# A minibinder against a Bacillaceae 2'-5' RNA ligase family protein

The target was a 2'-5' RNA ligase family protein from Bacillaceae, possibly a single domain of it.

Target sequence: MYAVIALFDATLEQKIKKIWEGLESNKISYYAQEVEDRVPHITIASYKEIPVKNFINEIEIFYKNKRQVQLDFQTIGSFVSTRTLFYSPTVTKELMDFHSNHHHHHQYFASYNKEEDSLYLPRKWVPHCTLANRLSQEKLQEAYSYCLEINEKIEGKINRIGLIKIDGSKCAPVIYSQSLIER

The 67-residue starting binder: GIKLTYLYTDDDGFDVFRIYDEDTDDSAYIYVNSKKRKDFDLVIKVDKNASKKLIKKFLKILKLLLK

Predicted structure:
């Protein structure tokens, strides 16, 4: 399985990593340690077994002239059935176009989309940056309480696009990434 | 007291509720996507800058949803 992910500028990335560390030090969640070299991101799309080399070439061509996208994380949310905690960005036209333009341009690869990951498809997408997942009810409440006491503005930019390979191991390596154009 | 009011459903299908504290004149918003789709999970969100009193109310609502 593969995912196309939007990656953040260094400052925003570090803010999210510090939150992951805080959840861990308070024994609420170990999300950051569950996967080696896990990086903060927003998932744009997911795919089954794709022709990886061809797909990377298409991504490279498509994103080489795409602009960075402003992010402002103003809400904390959860997917209730999986007890996943996340920051959700302000939904701007720029962000939604970034997502829909990916799917529109790469329609040829749509047959490789996973049915279970329909939340990454246009009109169903819930943009989010995961803070913790698979929490017990008690730990989810604790995670909300911890995160809601953070007074910092959590804002920045999507400045890179990446492709991760997910095979169920403790690794989900970024096998390709590239920068977006600074505004 | 605390008032919970449905406001509208946004373009992404989230029902937007306002939590309002009459005593402090503070507000926060809860976003719930409960549209019935076979492949869609219940999603709930709250403003991260909500007051502590409103956060406490939100957490009670969340606890009921997690049953």
């Amino acid at each position: 399985m593969y995912a196309v992910i939007a990656l953040f500028d260094a400052t925003l990335e570090q803010k999210i990593k510090k939150i992951w560390e805080g959840l861990e030090s308070n024994k609420i969640s170990y999300y950051a340690q569950e996967v080696e070299d896990r990086v903060p991101h927003i998932t744009i799309a997911s795919y089954k077994e794709i022709p990886v080399k061809n797909f990377i070439n298409e991504i490279e061509i498509f994103y080489k002239n795409k602009r960075q996208v402003q992010l402002d994380f103003q809400t904390i949310g959860s997917f209730v059935s999986t007890r996943t905690l996340f920051y959700s960005p302000t939904v701007t036209k720029e962000l939604m176009d970034f997502h829909s333009n990916h799917h529109h341009h790469h329609q040829y690869f749509a047959s490789y989309n996973k049915e279970e990951d329909s939340l990454y498809l246009p009109r169903k997408w819930v943009p989010h940056c995961t803070l913790a997942n698979r929490l017990s009810q008690e730990k989810l409440q604790e995670a909300y309480s911890y995160c809601l006491e953070i007074n910092e503005k959590i804002e920045g930019k999507i400045n890179r696009i990446g492709l991760i390979k997910i095979d169920g191991s403790k690794c989900a390596p970024v096998i390709y990434s590239q920068s977006l154009i600074e505004r | 007291g605390i008032k919970l009011t449905y406001l509208y459903t946004d373009d992404d299908g989230f029902d937007v509720f306002r939590i309002y504290d009459e005593d402090t004149d503070d507000s926060a918003y809860i976003y719930v996507n409960s549209k019935k789709r076979k492949d869609f999970d219940l999603v709930i969100k709250v403003d991260k800058n909500a007051s502590k009193k409103l956060i406490k109310k939100f957490l009670k609502i969340l606890k009921l949803l997690l049953k």

The site comprised the target's stretch from Gln74 to Ser81, a helix carrying Gln141, Tyr144 and Leu148, and nearby loops. The binder's fourth strand paired with that stretch through backbone hydrogen bonds, while its helix lay against the target's. Every structure and binding outcome here was computed, and none was measured. Each mutant was compared with the parent, the best design at that point. All mutations were in the binder.

## The binder's helix

F58Y added a hydroxyl to a ring that packed on target Tyr144. With F58Y, the binder was predicted to bind much as before, and the parent stayed. Tyr58 made no steady target contact and the helix's far end lost contacts, while binder Lys52 reached target Leu148 and Glu149. These shifts may have balanced out.

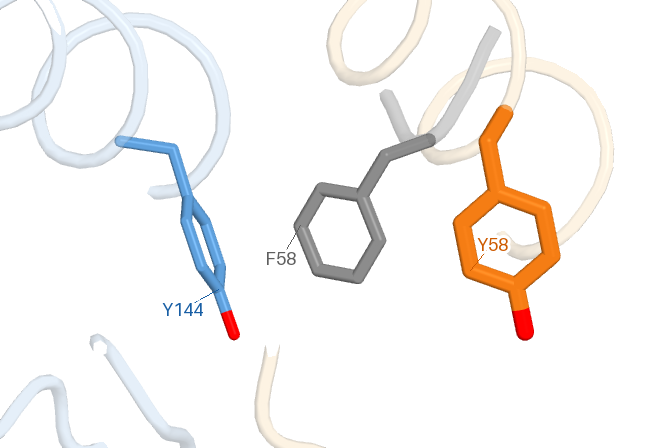
F58Y near target Tyr144, with the old side chain gray, the new one orange and target residues blue. Here and below, any dashes link polar atoms that lie close in one sampled model; the text follows the consensus of the predictions, so the two can differ.

L59K replaced a leucine that rested on target Tyr144 and made a backbone hydrogen bond to target Gln141. According to the prediction, the mutant bound worse than the parent, and it was dropped. It could not be placed with confidence; a charged amine probably suited this hydrophobic contact poorly.

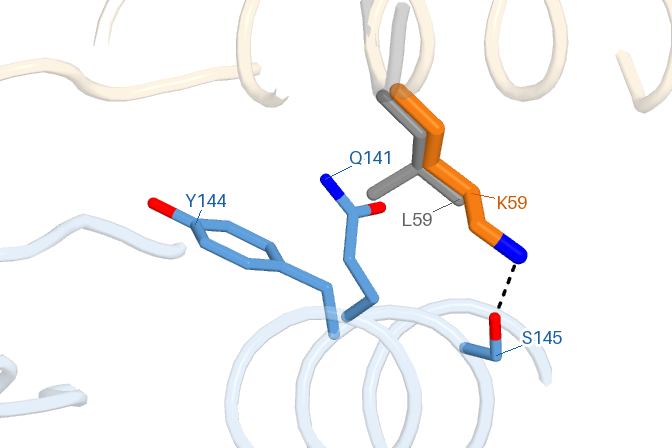
L59K with target Gln141, Tyr144 and Ser145.

## The pairing strand and the following loop

K48D reversed the charge of a loop residue that paired with the backbone of target Gln74 and also touched target Ile76, Tyr87 and Ile154. The predicted affinity trailed the parent's by a wide margin, so Lys48 stayed. No reliable pose emerged. Aspartate lacks both the reach and the positive charge of lysine, and either loss could have mattered.

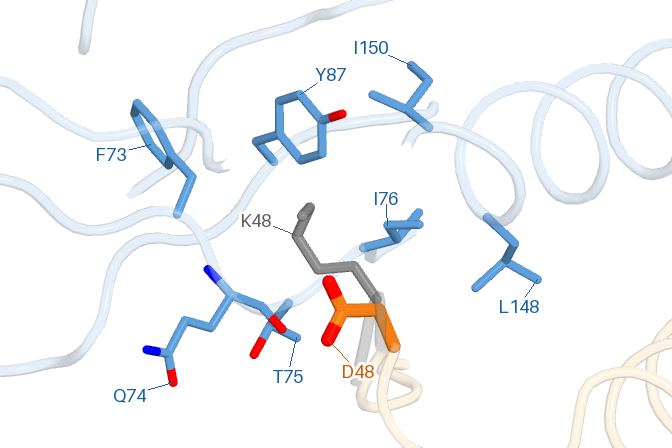
K48D with target Gln74, Ile76, Tyr87 and neighbors.

I44N changed a strand residue whose backbone bonded to target Ser78. With I44N, the binder was expected to bind far less avidly, and the mutation was discarded. The model found no convincing arrangement. Asparagine is polar and a poor strand former, so it may have unsettled the pairing.

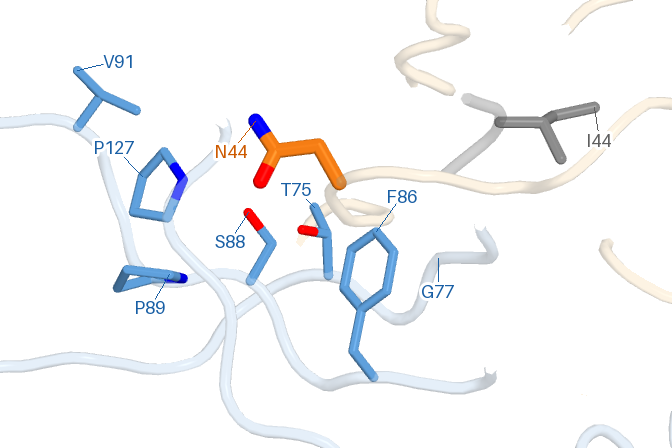
I44N laid onto the parent's pose, with target Thr75, Gly77, Phe86, Ser88 and neighbors.

## The surface around target Tyr144

F40L+V46I+L59F altered three contacts. Phe40 had touched target Leu119 and Val126, Val46 had paired with target Ile76 and touched Leu148, and Leu59 had met target Gln141 and Tyr144. The prediction had this mutant binding better, and it became the parent. Leu40 had no steady contact, Ile46 kept the pairing and reached target Tyr144, and Phe59 packed on target Gln141 and Tyr144. Fuller coverage of that tyrosine was a plausible cause, though no single mutation could be credited.

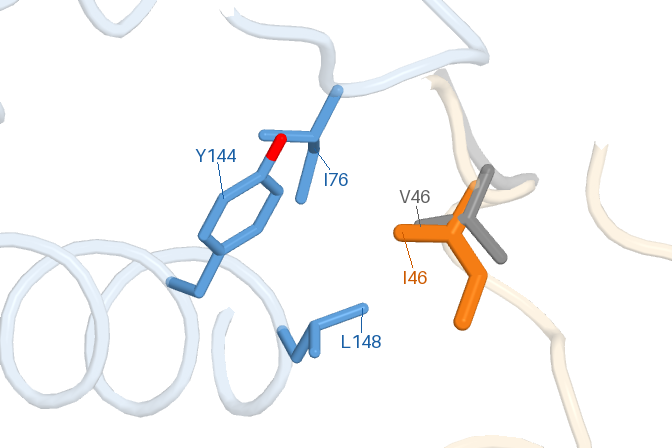
V46I with target Ile76, Tyr144 and Leu148.

L4F+D41E+F59L included a reversal at position 59. Leu4 had no steady target contact, Asp41 touched target Phe79 and hydrogen-bonded to Ser81, and Phe59 lay on target Gln141 and Tyr144. The computed affinity fell below that of the parent, which was kept. Phe4 made no lasting contact, Glu41 retained the bonds to target Ser81, and Leu59 only grazed the target helix. Losing the ring may have been costly, but the other mutations could have contributed.

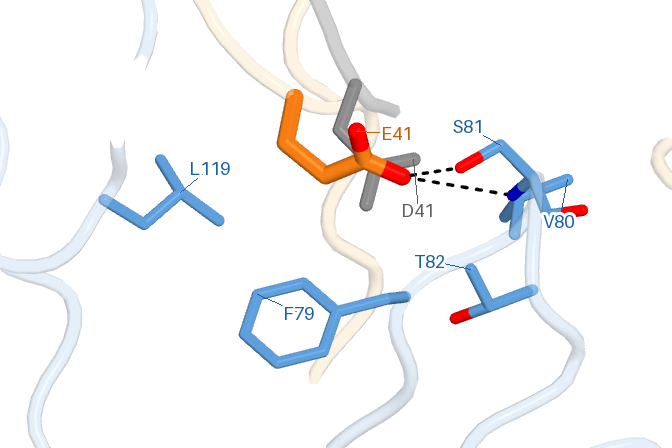
D41E with target Phe79, Ser81, Leu119 and neighbors.

I46Y put a ring where isoleucine paired with target Ile76 and touched Tyr144. With I46Y, predicted binding was far weaker, and Ile46 remained. The pose was uncertain. A position that had accepted valine and isoleucine probably lacked room for tyrosine.

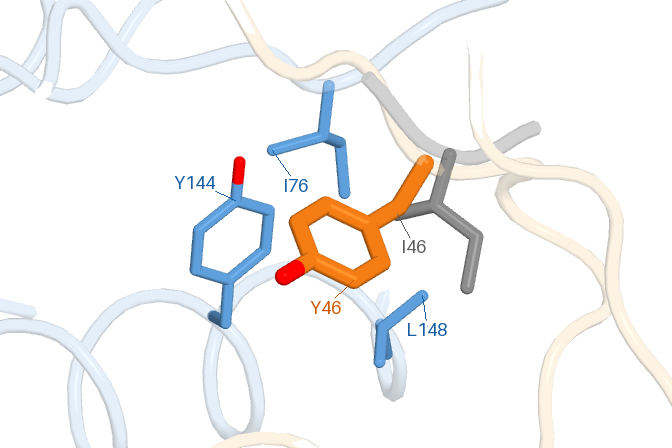
I46Y with target Ile76, Tyr144 and Leu148.

F59W enlarged the ring lying on target Gln141 and Tyr144. According to the prediction, it bound about as well as the parent, which stayed. Trp59 also reached target Leu140, but binder Phe58 and Leu62 lost contact with target Tyr144. The larger ring seemed to trade contacts with its neighbors.

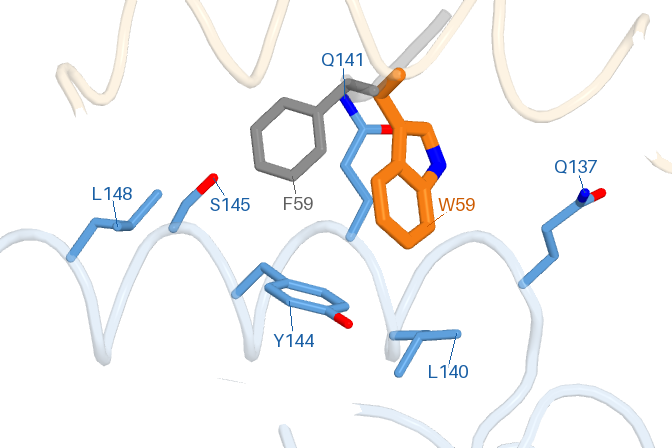
F59W with target Leu140, Gln141, Tyr144 and neighbors.

F58V removed the other ring that touched target Tyr144. The modelled affinity lagged far behind the parent's, and the mutant was set aside. It had no dependable pose. Since tyrosine had been tolerated without steady target contact, a large ring here may have supported the binder's own packing; valine also favors helices less.

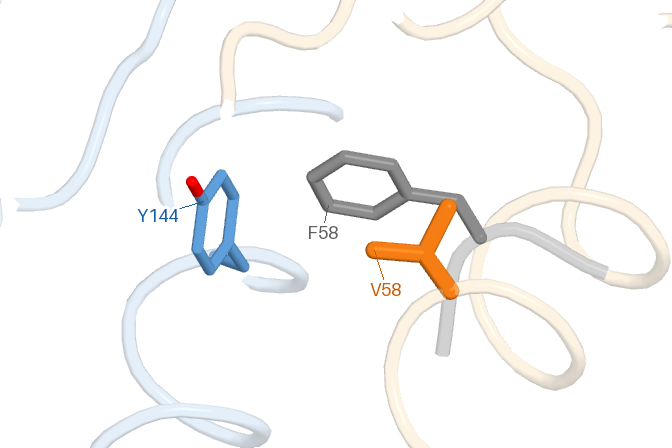
F58V beside target Tyr144.

I44Y replaced the isoleucine that paired with target Ser78 and, in this parent, touched Val80. With I44Y, the binder was expected to bind much less avidly, so the parent was retained. No trustworthy complex was obtained. Taken with asparagine, this suggested a need for a medium-sized aliphatic side chain.

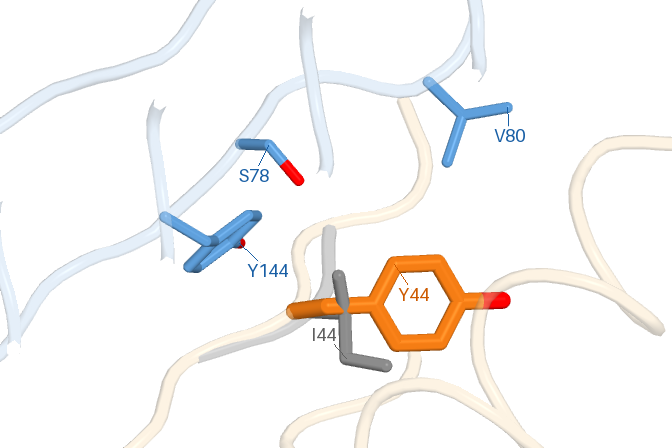
I44Y with target Ser78, Val80 and Tyr144.

## The pairing strand and its surroundings

D39T neutralized a loop aspartate that formed a salt bridge with target Lys124. The prediction had the mutant binding far worse, and Asp39 was kept. Thr39 held no steady target contact. The lost charge pair may have mattered, although the aspartate could also have shaped the loop.

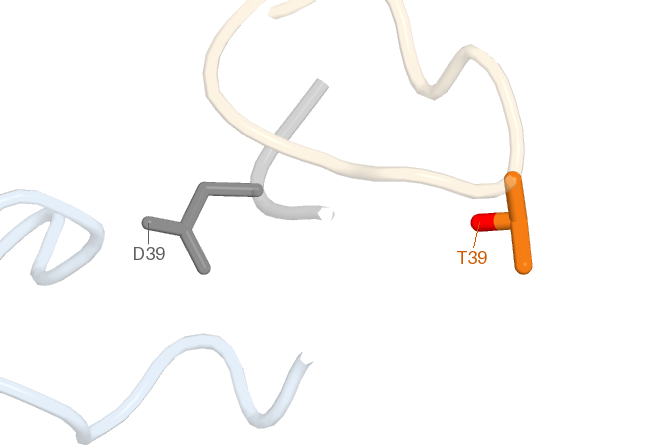
D39T, with the parent laid onto the mutant's pose and no target residue near enough to draw.

I44L moved the branch point of the residue that paired with target Ser78 and touched Val80. The predicted affinity exceeded the parent's, and this mutant became the new parent. Leu44 kept the same contacts. Elsewhere, binder Arg37 reached target Lys124 and binder Leu40 reached target Phe79, while binder Asp41 lost its bonds to target Ser81. The contacts did not clearly explain the gain; leucine may simply have fitted better.

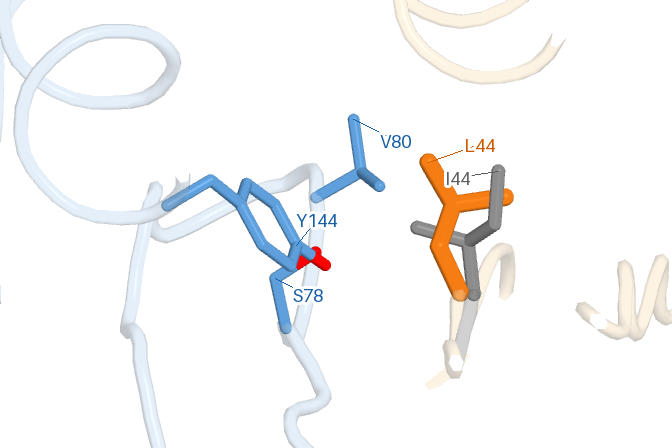
I44L with target Ser78, Val80 and Tyr144.

K45M+I55Q+L66M spanned strand and helix. Lys45 had touched target Thr75 and hydrogen-bonded to Ser88, Ile55 had rested on target Leu148, and Leu66 on target Val80 and Gln137. With these mutations, the binder was predicted to bind more avidly, and all were carried forward. Met45 gave up the hydrogen bond but covered target Thr75, Gly77, Phe86 and Ser88. Gln55 still touched target Leu148, and Met66 met target Arg83, Gln137 and Leu140. Binder Lys52 also gained a salt bridge with target Glu149. Flexible methionines may have fitted these surfaces well, but the effects were not separated.

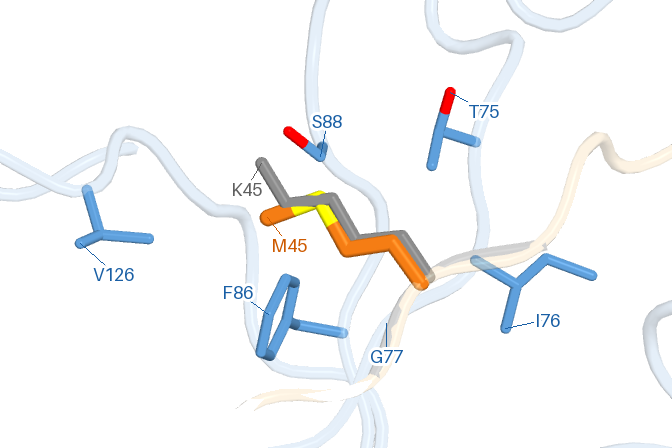
K45M with target Thr75, Gly77, Phe86, Ser88 and neighbors.

## The ends of the pairing strand

K48F replaced a lysine that, besides pairing with target Gln74 and touching Ile76, now hydrogen-bonded to the backbone of target Ile150 and Glu152. According to the prediction, the mutant bound far worse, and it was rejected. Phe48 kept the pairing and packed broadly, including on target Phe73, Tyr87 and Ile154, but lost the bonds to target Ile150 and Glu152. Added hydrophobic contact apparently could not replace an amine donating to backbone carbonyls.

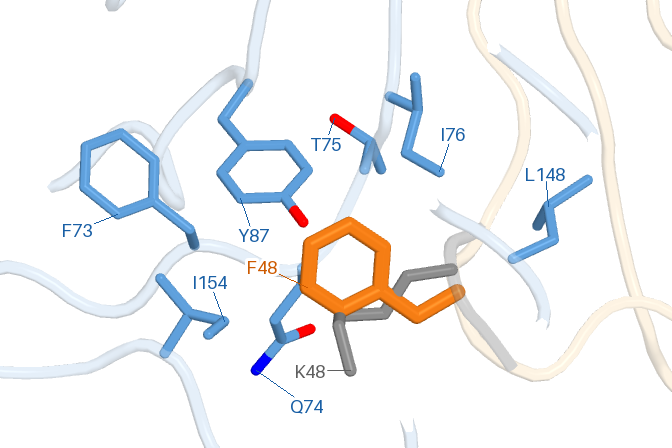
K48F with target Phe73, Gln74, Tyr87, Ile154 and neighbors.

L42K introduced a charge at a residue that paired with and packed on target Val80. Its computed affinity surpassed the parent's, and it was adopted. Lys42 preserved both interactions and added a hydrogen bond to target Ser81, which binder Lys38 now also engaged through a backbone hydrogen bond. Lysine's hydrocarbon stem probably stood in for leucine while its tip offered a polar contact.

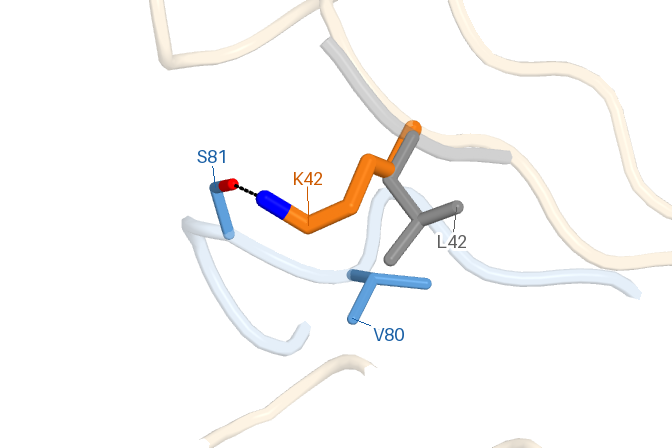
L42K with target Val80 and Ser81.

K36Y+K38N+K48L exchanged three loop lysines. Lys36 had formed a salt bridge with target Asp117 while lying near the like-charged Lys124, and Lys38 had bonded to target Ser81. Lys48 had held target Gln74, Ile150 and Glu152. With this set, predicted binding was far weaker, and the parent stood. Tyr36 packed on target Lys124, Asn38 only brushed target Ser81 and Asp117, and Leu48 kept the pairing but lost the bonds to target Ile150 and Glu152. That loss echoed K48F, though blame could not be assigned to one mutation.

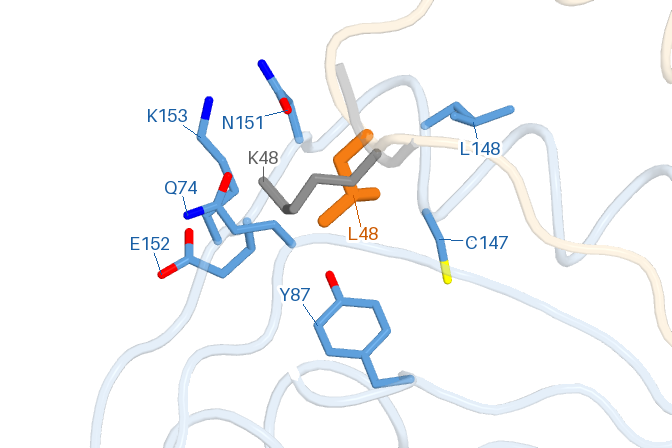
K48L with target Gln74, Tyr87, Leu148, Glu152 and neighbors.

## The resulting interface

The best design carried F40L+L42K+I44L+K45M+V46I+I55Q+L59F+L66M. It was predicted to bind far better than the start, with a confidently modelled interface.

Final sequence: GIKLTYLYTDDDGFDVFRIYDEDTDDSAYIYVNSKKRKDLDKVLMIDKNASKKLQKKFFKILKLLMK

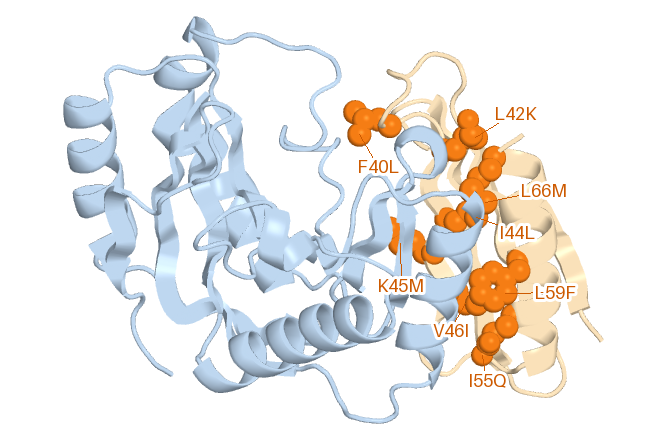
The final complex, with the target pale blue, the binder pale orange and side chains that differ from the start as orange spheres.

The predictions favored a strand pairing through binder positions 42, 44, 46 and 48 with target Val80, Ser78, Ile76 and Gln74. They preferred lysine at 42, beside target Ser81, and at 48, within reach of the backbone of target Ile150 and Glu152. Medium aliphatic side chains suited the positions between, with leucine at 44 and isoleucine or valine at 46.

On the binder's helix, they favored aromatic rings at 58 and 59, which surrounded target Tyr144 together with Leu62. Methionines at 45 and 66 and glutamine at 55 were compatible, though supported only as a group. The predictions disfavored tyrosine at 44 or 46, asparagine at 44, valine at 58, lysine at 59, threonine in place of Asp39, and acidic or hydrophobic replacements for Lys48.